Designing a minibinder for a dienelactone hydrolase domain protein

A surface that mixes aromatic rings with charged side chains poses a double problem: a binder must cover the rings without leaving nearby charges buried and unpaired. Here that surface belongs to a dienelactone hydrolase domain-containing protein from Bacteroidales.

The target sequence is: MQHLIFIFLVLKMLSYQPYFTIKEKRLTLNSGADLLYTISTPRRISAKEKTPLIIALHWGWDMNKPLPPWFGKDFLTGFIQPAFEDINPIILAPDCPANNWYNESSEQAVLELMDYIMKEYPVDSGNIYLTGYSAGGFGTWYLSSRYPDLFTMAIPIACKPEEEWIRNWKDLPVFIIHGTRDELFPYTDIEVLVNEMELKNVPVKLVKVENASHYDTGKYITSLKYSPIWFKEIY

The starting binder, a helical protein of 81 residues, is: SDEEERERSALRIRLYLLMDKLQYNGGKPSKEERKEVRRAAKMYAKLNGGFDPDDLDDGDDDDSDDDFLKFLEKLFNRLRQ

Backbone model:
Amino acid sequence: MQHLIFIFLVLKMLSYQPYFTIKEKRLTLNSGADLLYTISTPRRISAKEKTPLIIALHWGWDMNKPLPPWFGKDFLTGFIQPAFEDINPIILAPDCPANNWYNESSEQAVLELMDYIMKEYPVDSGNIYLTGYSAGGFGTWYLSSRYPDLFTMAIPIACKPEEEWIRNWKDLPVFIIHGTRDELFPYTDIEVLVNEMELKNVPVKLVKVENASHYDTGKYITSLKYSPIWFKEIY
Amino acid sequence: SDEEERERSALRIRLYLLMDKLQYNGGKPSKEERKEVRRAAKMYAKLNGGFDPDDLDDGDDDDSDDDFLKFLEKLFNRLRQ
């Protein structure tokens, strides 16, 4: 009896081995500039079982200072990876190459990084998620509105998009995460947005994070974990 | 371990965003946020053995916002290493 319980516990401990490696990388863009990015890869990547891809756009920084190198690493490690570990994804967290995510320079950097990674890894083209928090949430809305065929789901967190990005929105599924006490972007404005998208028959989900401020990032991870489950439900 | 690195990254996110709130968006630290930072400081001192809590009072209600911000910046810089 006691030996069997011990053996079971040891086997259970071995099954919790980490499944990911995280590396700081650099890609030379067509412009000649270097794009810094952090990548998380599964320990085992199989050509037989294609791998989901997640692109994670970090929050804003003080534009009067240089962006610290590999600024996206903490976003990947402490926010995105914990939420998506169950689907065994590749996660990309580029450093923003310009002042924000919603301009041509940042757009091209993300596109070139995606193209490079999709050539290097057996990416599951049916599971390509774009996500971002705050300033990265604006980037998520922006890129998804302009390139709806490159992504299979958009996951903006704690932000309100520009109206024209919604006006031109196609039918890309959107999983929206927002705190009810967000002091920068009132939750009621997000509810109005979701109603407008539903009237256009966009597959949209608003996940309410009760009592979360804009800055309560730890409260968003549990909600983010449901996004691939919701995605499977709409298909 | 990977679990420890996840926890450190999550804490650095919280500290960075709190610094941003206090320094550039005109916010003030709540009592809960102060307790959160003190818990993080104790955890860091336990893991690394070098943090000096004398830079912040032991839960005084009247801690100045400037003293708290300085402590927060010091803790964040230690956690980046």
């Amino acid at each position: 009896m006691q030996h069997l319980i011990f053996i079971f516990l040891v086997l259970k401990m071995l099954s919790y081995q980490p499944y990911f490696t995280i590396k700081e990388k650099r890609l030379t863009l067509n412009s000649g500039a270097d794009l810094l990015y952090t990548i998380s890869t599964p320990r085992r990547i199989s050509a037989k079982e294609k791998t989901p891809l997640i692109i994670a756009l970090h929050w804003g920084w003080d534009m009067n200072k240089p962006l610290p190198p590999w600024f996206g690493k903490d976003f990947l490690t402490g926010f995105i990876q914990p939420a998506f570990e169950d689907i065994n994804p590749i996660i990309l967290a580029p450093d923003c190459p310009a002042n924000n995510w919603y301009n041509e320079s940042s757009e091209q950097a993300v596109l070139e990084l995606m193209d490079y990674i999709m050539k290097e890894y057996p990416v599951d083209s049916g599971n390509i998620y774009l996500t971002g928090y705050s300033a990265g949430g604006f980037g998520t809305w922006y890129l998804s509105s302009r390139y709806p065929d490159l992504f299979t789901m958009a996951i903006p967190i704690a932000c309100k998009p520009e109206e024209e990005w919604i006006r031109n929105w196609k039918d890309l599924p959107v999983f929206i995460i927002h705190g009810t006490r967000d002091e920068l972007f009132p939750y009621t404005d997000i509810e109005v947005l979701v109603n407008e998208m539903e009237l256009k028959n966009v597959p949209v989900k608003l996940v309410k994070v009760e009592n979360a401020s804009h800055y309560d990032t730890g409260k968003y991870i549990t909600s983010l974990k449901y996004s691939p489950i919701w995605f499977k439900e709409i298909y | 371990s990977d679990e420890e690195e996840r926890e450190r990254s999550a804490l650095r996110i919280r500290l960075y965003l709190l610094m941003d709130k206090l320094q550039y968006n005109g916010g003030k630290p709540s009592k809960e946020e102060r307790k959160e930072v003190r818990r993080a400081a104790k955890m860091y001192a336990k893991l690394n053995g070098g943090f000096d809590p004398d830079d912040l009072d032991d839960g005084d209600d009247d801690d100045s916002d400037d003293d708290f911000l300085k402590f927060l910046e010091k803790l964040f810089n230690r956690l980046r290493q």

All structures and outcomes here come from computation, and none from experiment. Each variant makes swaps in the best binder so far, called the incumbent.

What do Ala10→Leu, Ile13→Thr and Arg14→Ala do to the starting design? Predicted affinity is far lower, and no reliable binding pose emerges. In the binder's first helix, Ile13 originally rests against the target's Trp59, Asp74, Gly78 and Thr217, while Arg14 pairs with target Asp216. The swaps plausibly sacrifice both nonpolar packing and charge pairing.

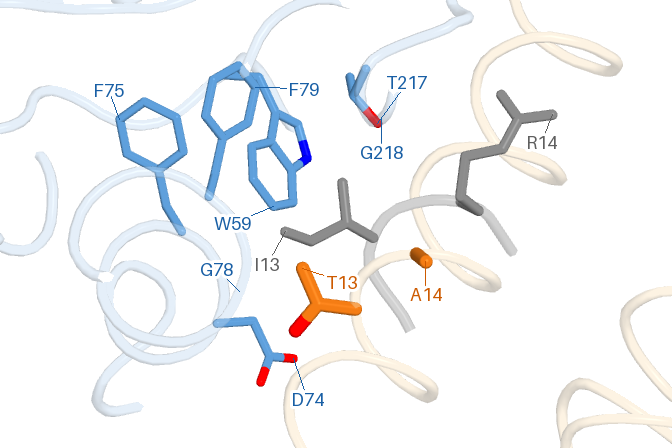
Ile13→Thr and Arg14→Ala are overlaid on the earlier pose, with old side chains gray, new ones orange, and target residues, including Trp59 and Thr217, blue. Throughout, dashed lines are the polar contacts of just the one model drawn; the text follows the consensus of the predictions, so the two can differ.

How do Glu5→Phe, Tyr16→Leu and Leu17→Met fare? They are expected to hurt badly. In the incumbent, Tyr16 and Leu17 both lie against target Trp59, while Glu5 only grazes target Thr77. The variant cannot be placed with confidence, so its contacts cannot identify the cause.

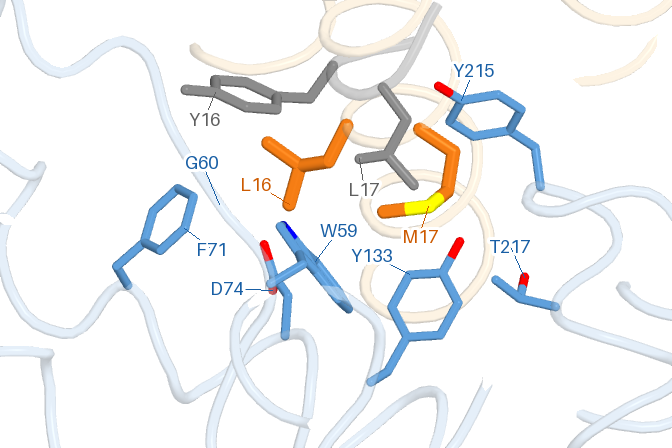
Leu17→Met and Tyr16→Leu appear beside target Trp59, Phe71 and Thr217.

What follows from Asp2→Gln, Glu5→Met and Ser9→Lys? Predicted affinity decreases sharply, leaving the pose uncertain. The binder's small Ser9 hydrogen-bonds to target Asp74 and fits against target Thr77, where a long lysine may lack room.

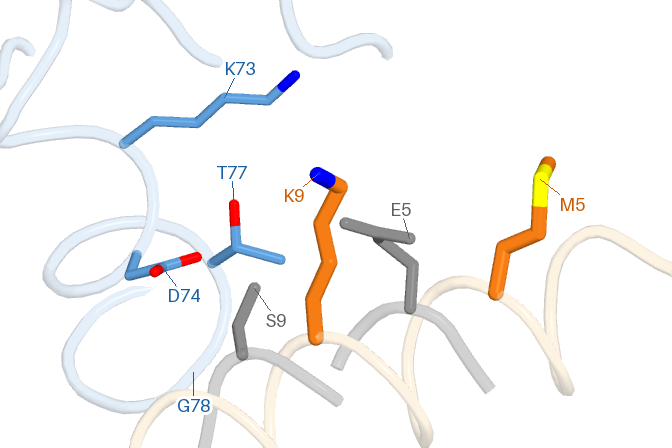
Ser9→Lys and Glu5→Met are overlaid on the earlier pose near target Asp74 and Thr77.

What about Ala10→Gly, Arg12→Met and Tyr16→Phe? The set is predicted to be very harmful and yields no dependable complex. Methionine cannot reproduce Arg12's salt bridge to target Asp74, and flexible glycine may weaken the helix.

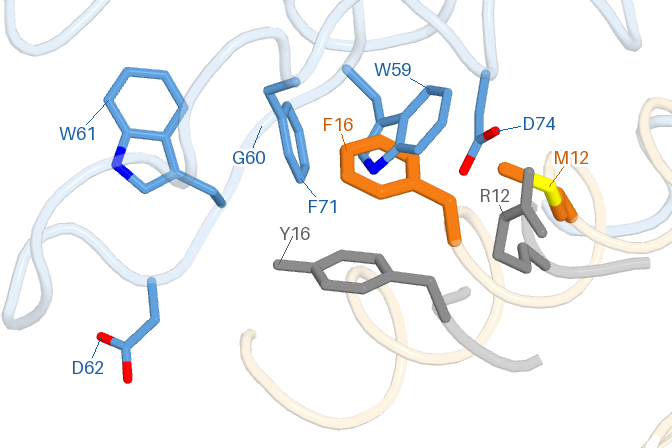
Tyr16→Phe and Arg12→Met are overlaid on the earlier pose near target Phe71 and Asp74.

How does the binder respond to Ala10→Thr, Tyr16→Phe and Lys21→Asn? Predicted affinity is much lower, with no settled pose. Binder Ala10 skims target Gly78, so branched threonine may crowd that spot, while asparagine may fall short of target Tyr215, which Lys21 touches.

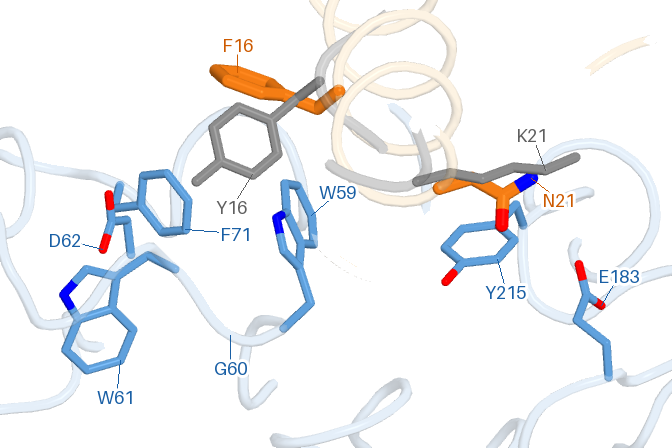
Tyr16→Phe and Lys21→Asn are overlaid on the earlier pose near target Trp59 and Tyr215.

What happens with Ser9→Arg, Ile13→Ser and Lys21→Ile? The modelled interface deteriorates severely, and the binder's placement becomes unclear. A bulky residue replaces the serine beside target Asp74, and a small polar one replaces the isoleucine on target Trp59. Either could spoil the fit.

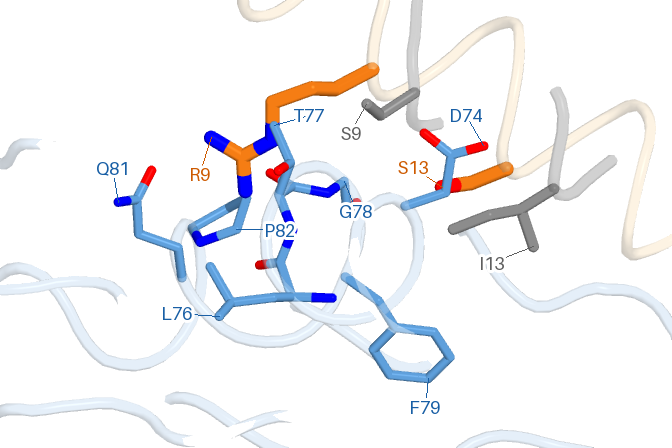
Ile13→Ser and Ser9→Arg are overlaid on the earlier pose near target Asp74 and Gly78.

Do Arg12→Gln, Ile13→Arg and Arg14→Ala help or hurt? They are expected to hurt greatly, and give no trustworthy pose. The swaps remove the charges that pair with target Asp74 and Asp216, and may bury a new charge where Ile13 sat.

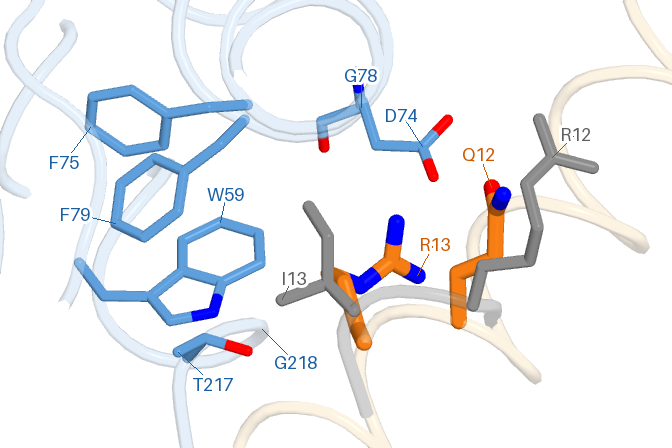
Ile13→Arg and Arg12→Gln are overlaid on the earlier pose near target Trp59 and Asp74.

Where do Asp2→Glu, Arg12→Leu and Tyr24→Gly lead? Predicted affinity decreases steeply, without a convincing bound arrangement. Binder Asp2 touches target Pro18, and Tyr24 only brushes target Asp62 and Lys65. Losing Arg12's salt bridge or putting glycine in the helix may matter more than those contacts.

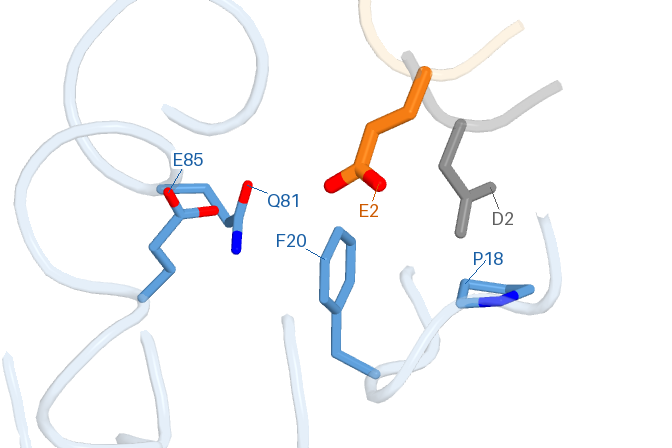
Asp2→Glu appears with target Pro18, Phe20, Gln81 and Glu85.

What is the effect of Leu17→Met, Lys74→Ala and Arg80→Tyr? Predicted affinity is higher, and this variant becomes the incumbent. Met17 keeps leucine's contacts with target Trp59 and Thr217 but trades target Tyr133 for Tyr215, perhaps because its flexible chain settles well among rings. In the binder's third helix, Ala74 makes no lasting contact and Tyr80 grazes target Phe71 and Asp74. Binder Tyr16 also gains a hydrogen bond to the backbone of target Gly60. No single swap can claim the credit.

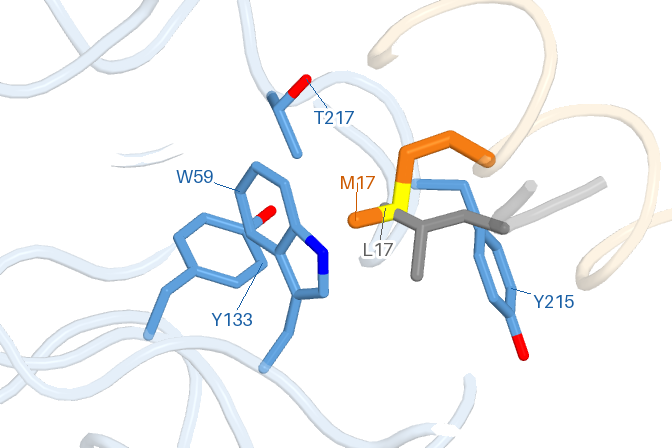
Leu17→Met appears among target Trp59, Tyr133, Tyr215 and Thr217.

What comes of Leu22→Ile, Phe76→Leu and Asn77→Asp? The modelled interface improves greatly, and all three swaps pass into the new incumbent. Binder positions 22 and 76 have no persistent target contact before or after, but Asp77, in the third helix, gains a salt bridge to target Lys65. That pairing is the most visible explanation, though the other swaps may adjust the binder's own packing.

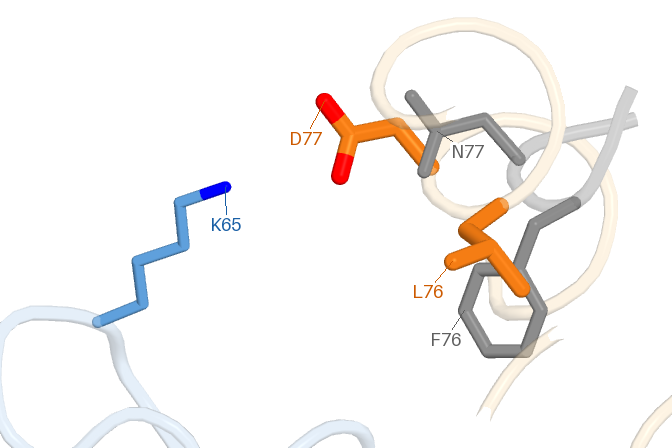
Asn77→Asp and Phe76→Leu are shown with target Lys65.

How do Glu3→Gln, Tyr16→Leu and Asp20→Ser compare? They are predicted to be harmless but no better, so the incumbent stays. Leu16 retains target Phe71 and exchanges target Trp59 for Trp61, while Ser20 still touches target Tyr215. An aromatic ring at binder position 16 therefore seems dispensable here.

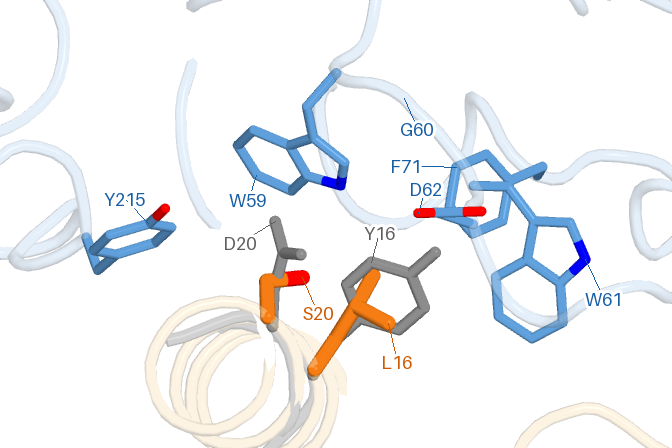
Tyr16→Leu and Asp20→Ser appear with target Trp59, Trp61, Phe71 and Tyr215.

What do Arg6→Gln, Met17→Phe and Asp55→Leu bring? Predicted affinity is about unchanged, and the swaps are not kept. Gln6 loses the salt bridge to target Glu85 but preserves the hydrogen bond to target Gln81, suggesting that the charge is optional. Phe17 keeps methionine's partners and adds target Tyr133, which could offset a loss. Binder position 55 lies in a loop without stable target contact.

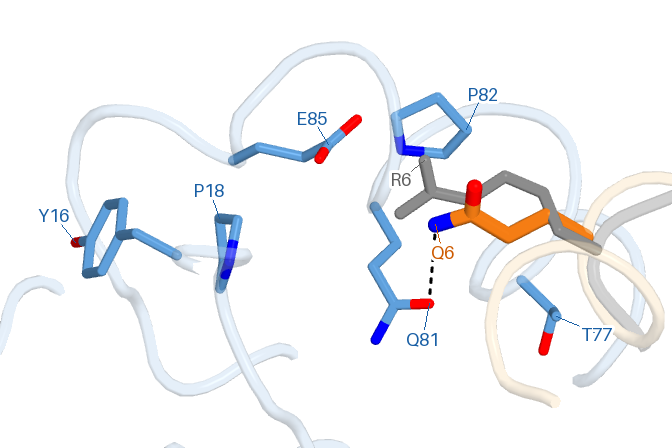
Arg6→Gln appears beside target Gln81, Pro82 and Glu85.

What results from Tyr16→Ile, Tyr24→Leu and Glu73→Asp? Predicted affinity is lower. Ile16 shifts from target Trp59 to Trp61, and Leu24 gives up target Glu183. Binder Asp73 still pairs with target Lys65 but sits near target Asp62, where like charges may repel. Farther away, binder Arg6 loses target Pro82 and Glu85, so the cost may be spread out.

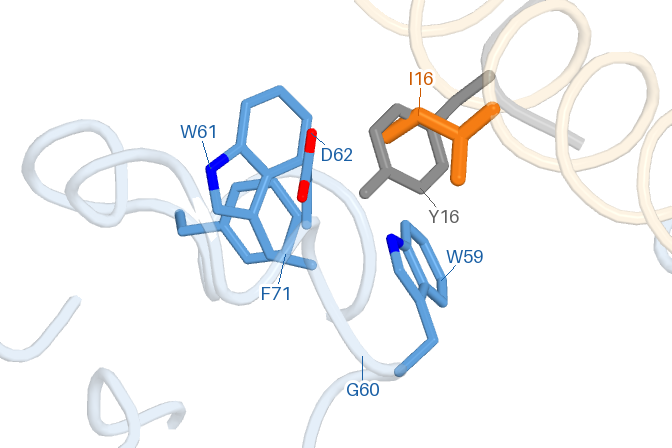
Tyr16→Ile appears with target Trp59, Trp61 and Phe71.

How does a variant with Ile13→Lys, Met17→Ser and Glu73→Trp perform? It is predicted to be very harmful to binding, and no credible pose remains. Polar side chains replace the nonpolar pair on target Trp59, probably covering it poorly, and tryptophan cannot form a salt bridge with target Lys65.

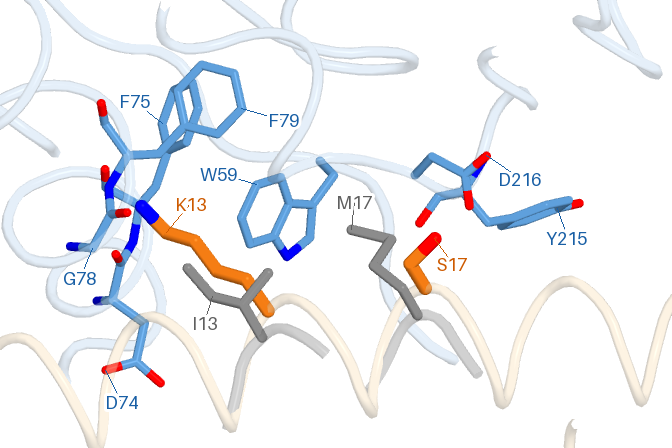
Ile13→Lys and Met17→Ser are overlaid on the earlier pose near target Trp59 and Tyr215.

What if the swaps are Arg6→Tyr, Lys21→Tyr and Tyr24→Leu? The modelled interface deteriorates markedly. Tyr21 and Leu24 keep their predecessors' partners, but Tyr6 lies against target Gly78 and Pro82 without arginine's links to target Gln81 and Glu85. Binder Ile13 also loses target Thr217. Since the Gln6 variant keeps its hydrogen bond and is tolerated, losing that bond may contribute.

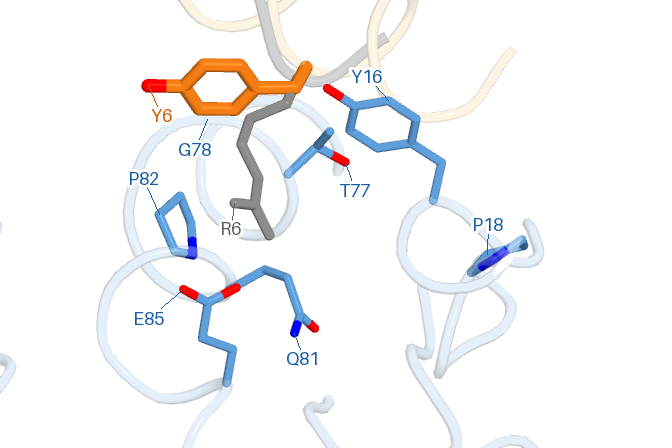
Arg6→Tyr appears with target Gly78, Gln81, Pro82 and Glu85.

How do Glu3→Asp, Ile13→Val and Tyr16→Phe turn out? Predicted affinity decreases greatly, although each swap is conservative. Binder position 3 stays out of contact, and Phe16 keeps target Trp59 and Phe71 while adding Trp61. Val13, however, no longer reaches target Gly78 or Thr217, suggesting that isoleucine's extra carbon matters. The missing hydroxyl at position 16 could also play a part.

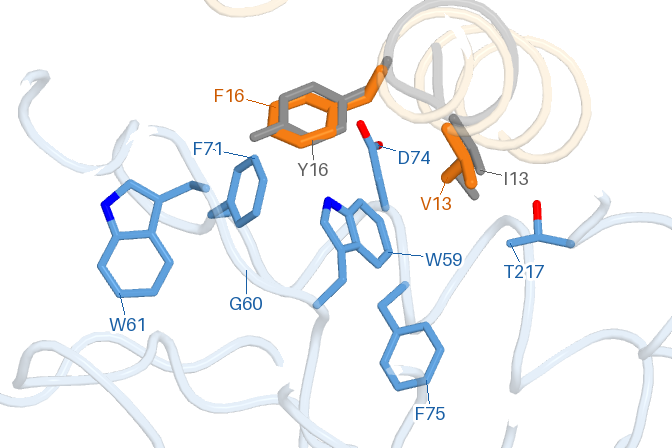
Tyr16→Phe and Ile13→Val appear with target Trp59, Phe71 and Thr217.

What do Glu73→Gln, Asp77→Ser and Tyr80→Arg do? They are expected to hurt, and the incumbent stands. Arg80 keeps tyrosine's packing against target Pro68 and Phe71 and replaces its hydrogen bond to target Asp74 with a salt bridge. The neutral Gln73 and Ser77 both let go of target Lys65, which is the likelier cost.

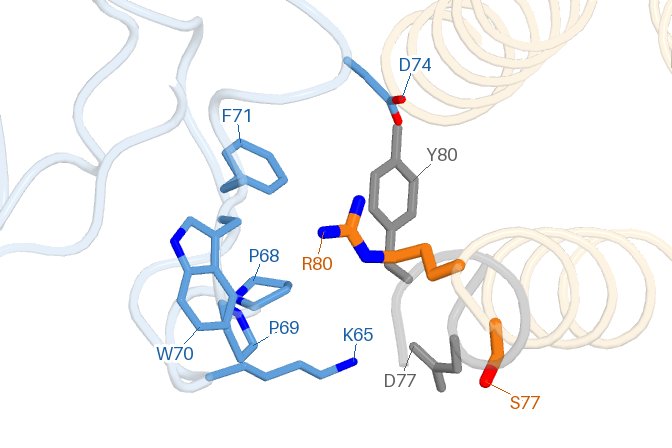
Tyr80→Arg and Asp77→Ser appear with target Lys65, Pro68, Phe71 and Asp74.

The best design overall carries Leu17→Met, Leu22→Ile, Lys74→Ala, Phe76→Leu, Asn77→Asp and Arg80→Tyr. Its interface is confidently modelled, and its predicted affinity is far higher than the starting design's.

Its sequence is: SDEEERERSALRIRLYMLMDKIQYNGGKPSKEERKEVRRAAKMYAKLNGGFDPDDLDDGDDDDSDDDFLKFLEALLDRLYQ

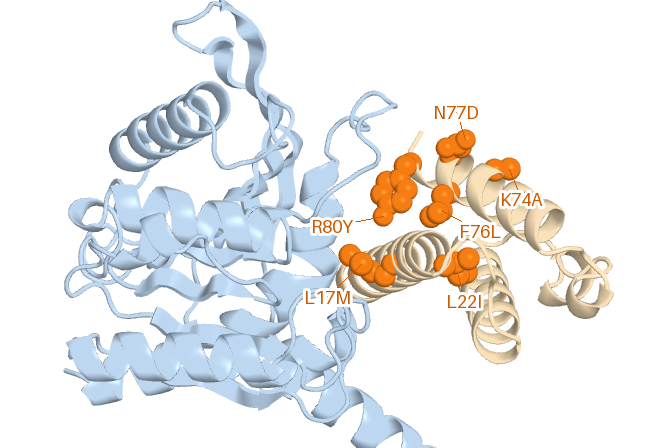
The final complex shows the target in pale blue and the binder in pale orange, with side chains changed from the start as orange spheres.

For this target, the predictions favor a first helix with a nonpolar center over target Trp59. That means isoleucine at binder position 13, methionine or phenylalanine at 17, and tyrosine or leucine at 16. Around this center they favor Ser9 and Arg12 facing target Asp74, Arg14 facing target Asp216, and arginine or glutamine at 6 to hydrogen-bond with target Gln81. Binder Lys21 and Tyr24 extend the packing over target Tyr215. On the third helix, they favor Glu73 and Asp77 beside target Lys65, with Tyr80 against target Pro68 and Phe71.

Because the swaps come in groups, each preference is an inference. The most consistent warning concerns binder Ile13, since every variant that shortens it or makes it polar or charged has far lower predicted affinity. The predictions also discourage long basic residues at binder position 9, tyrosine at 6, glycine in the first helix, and loss of charge at 12, 14, 73 and 77.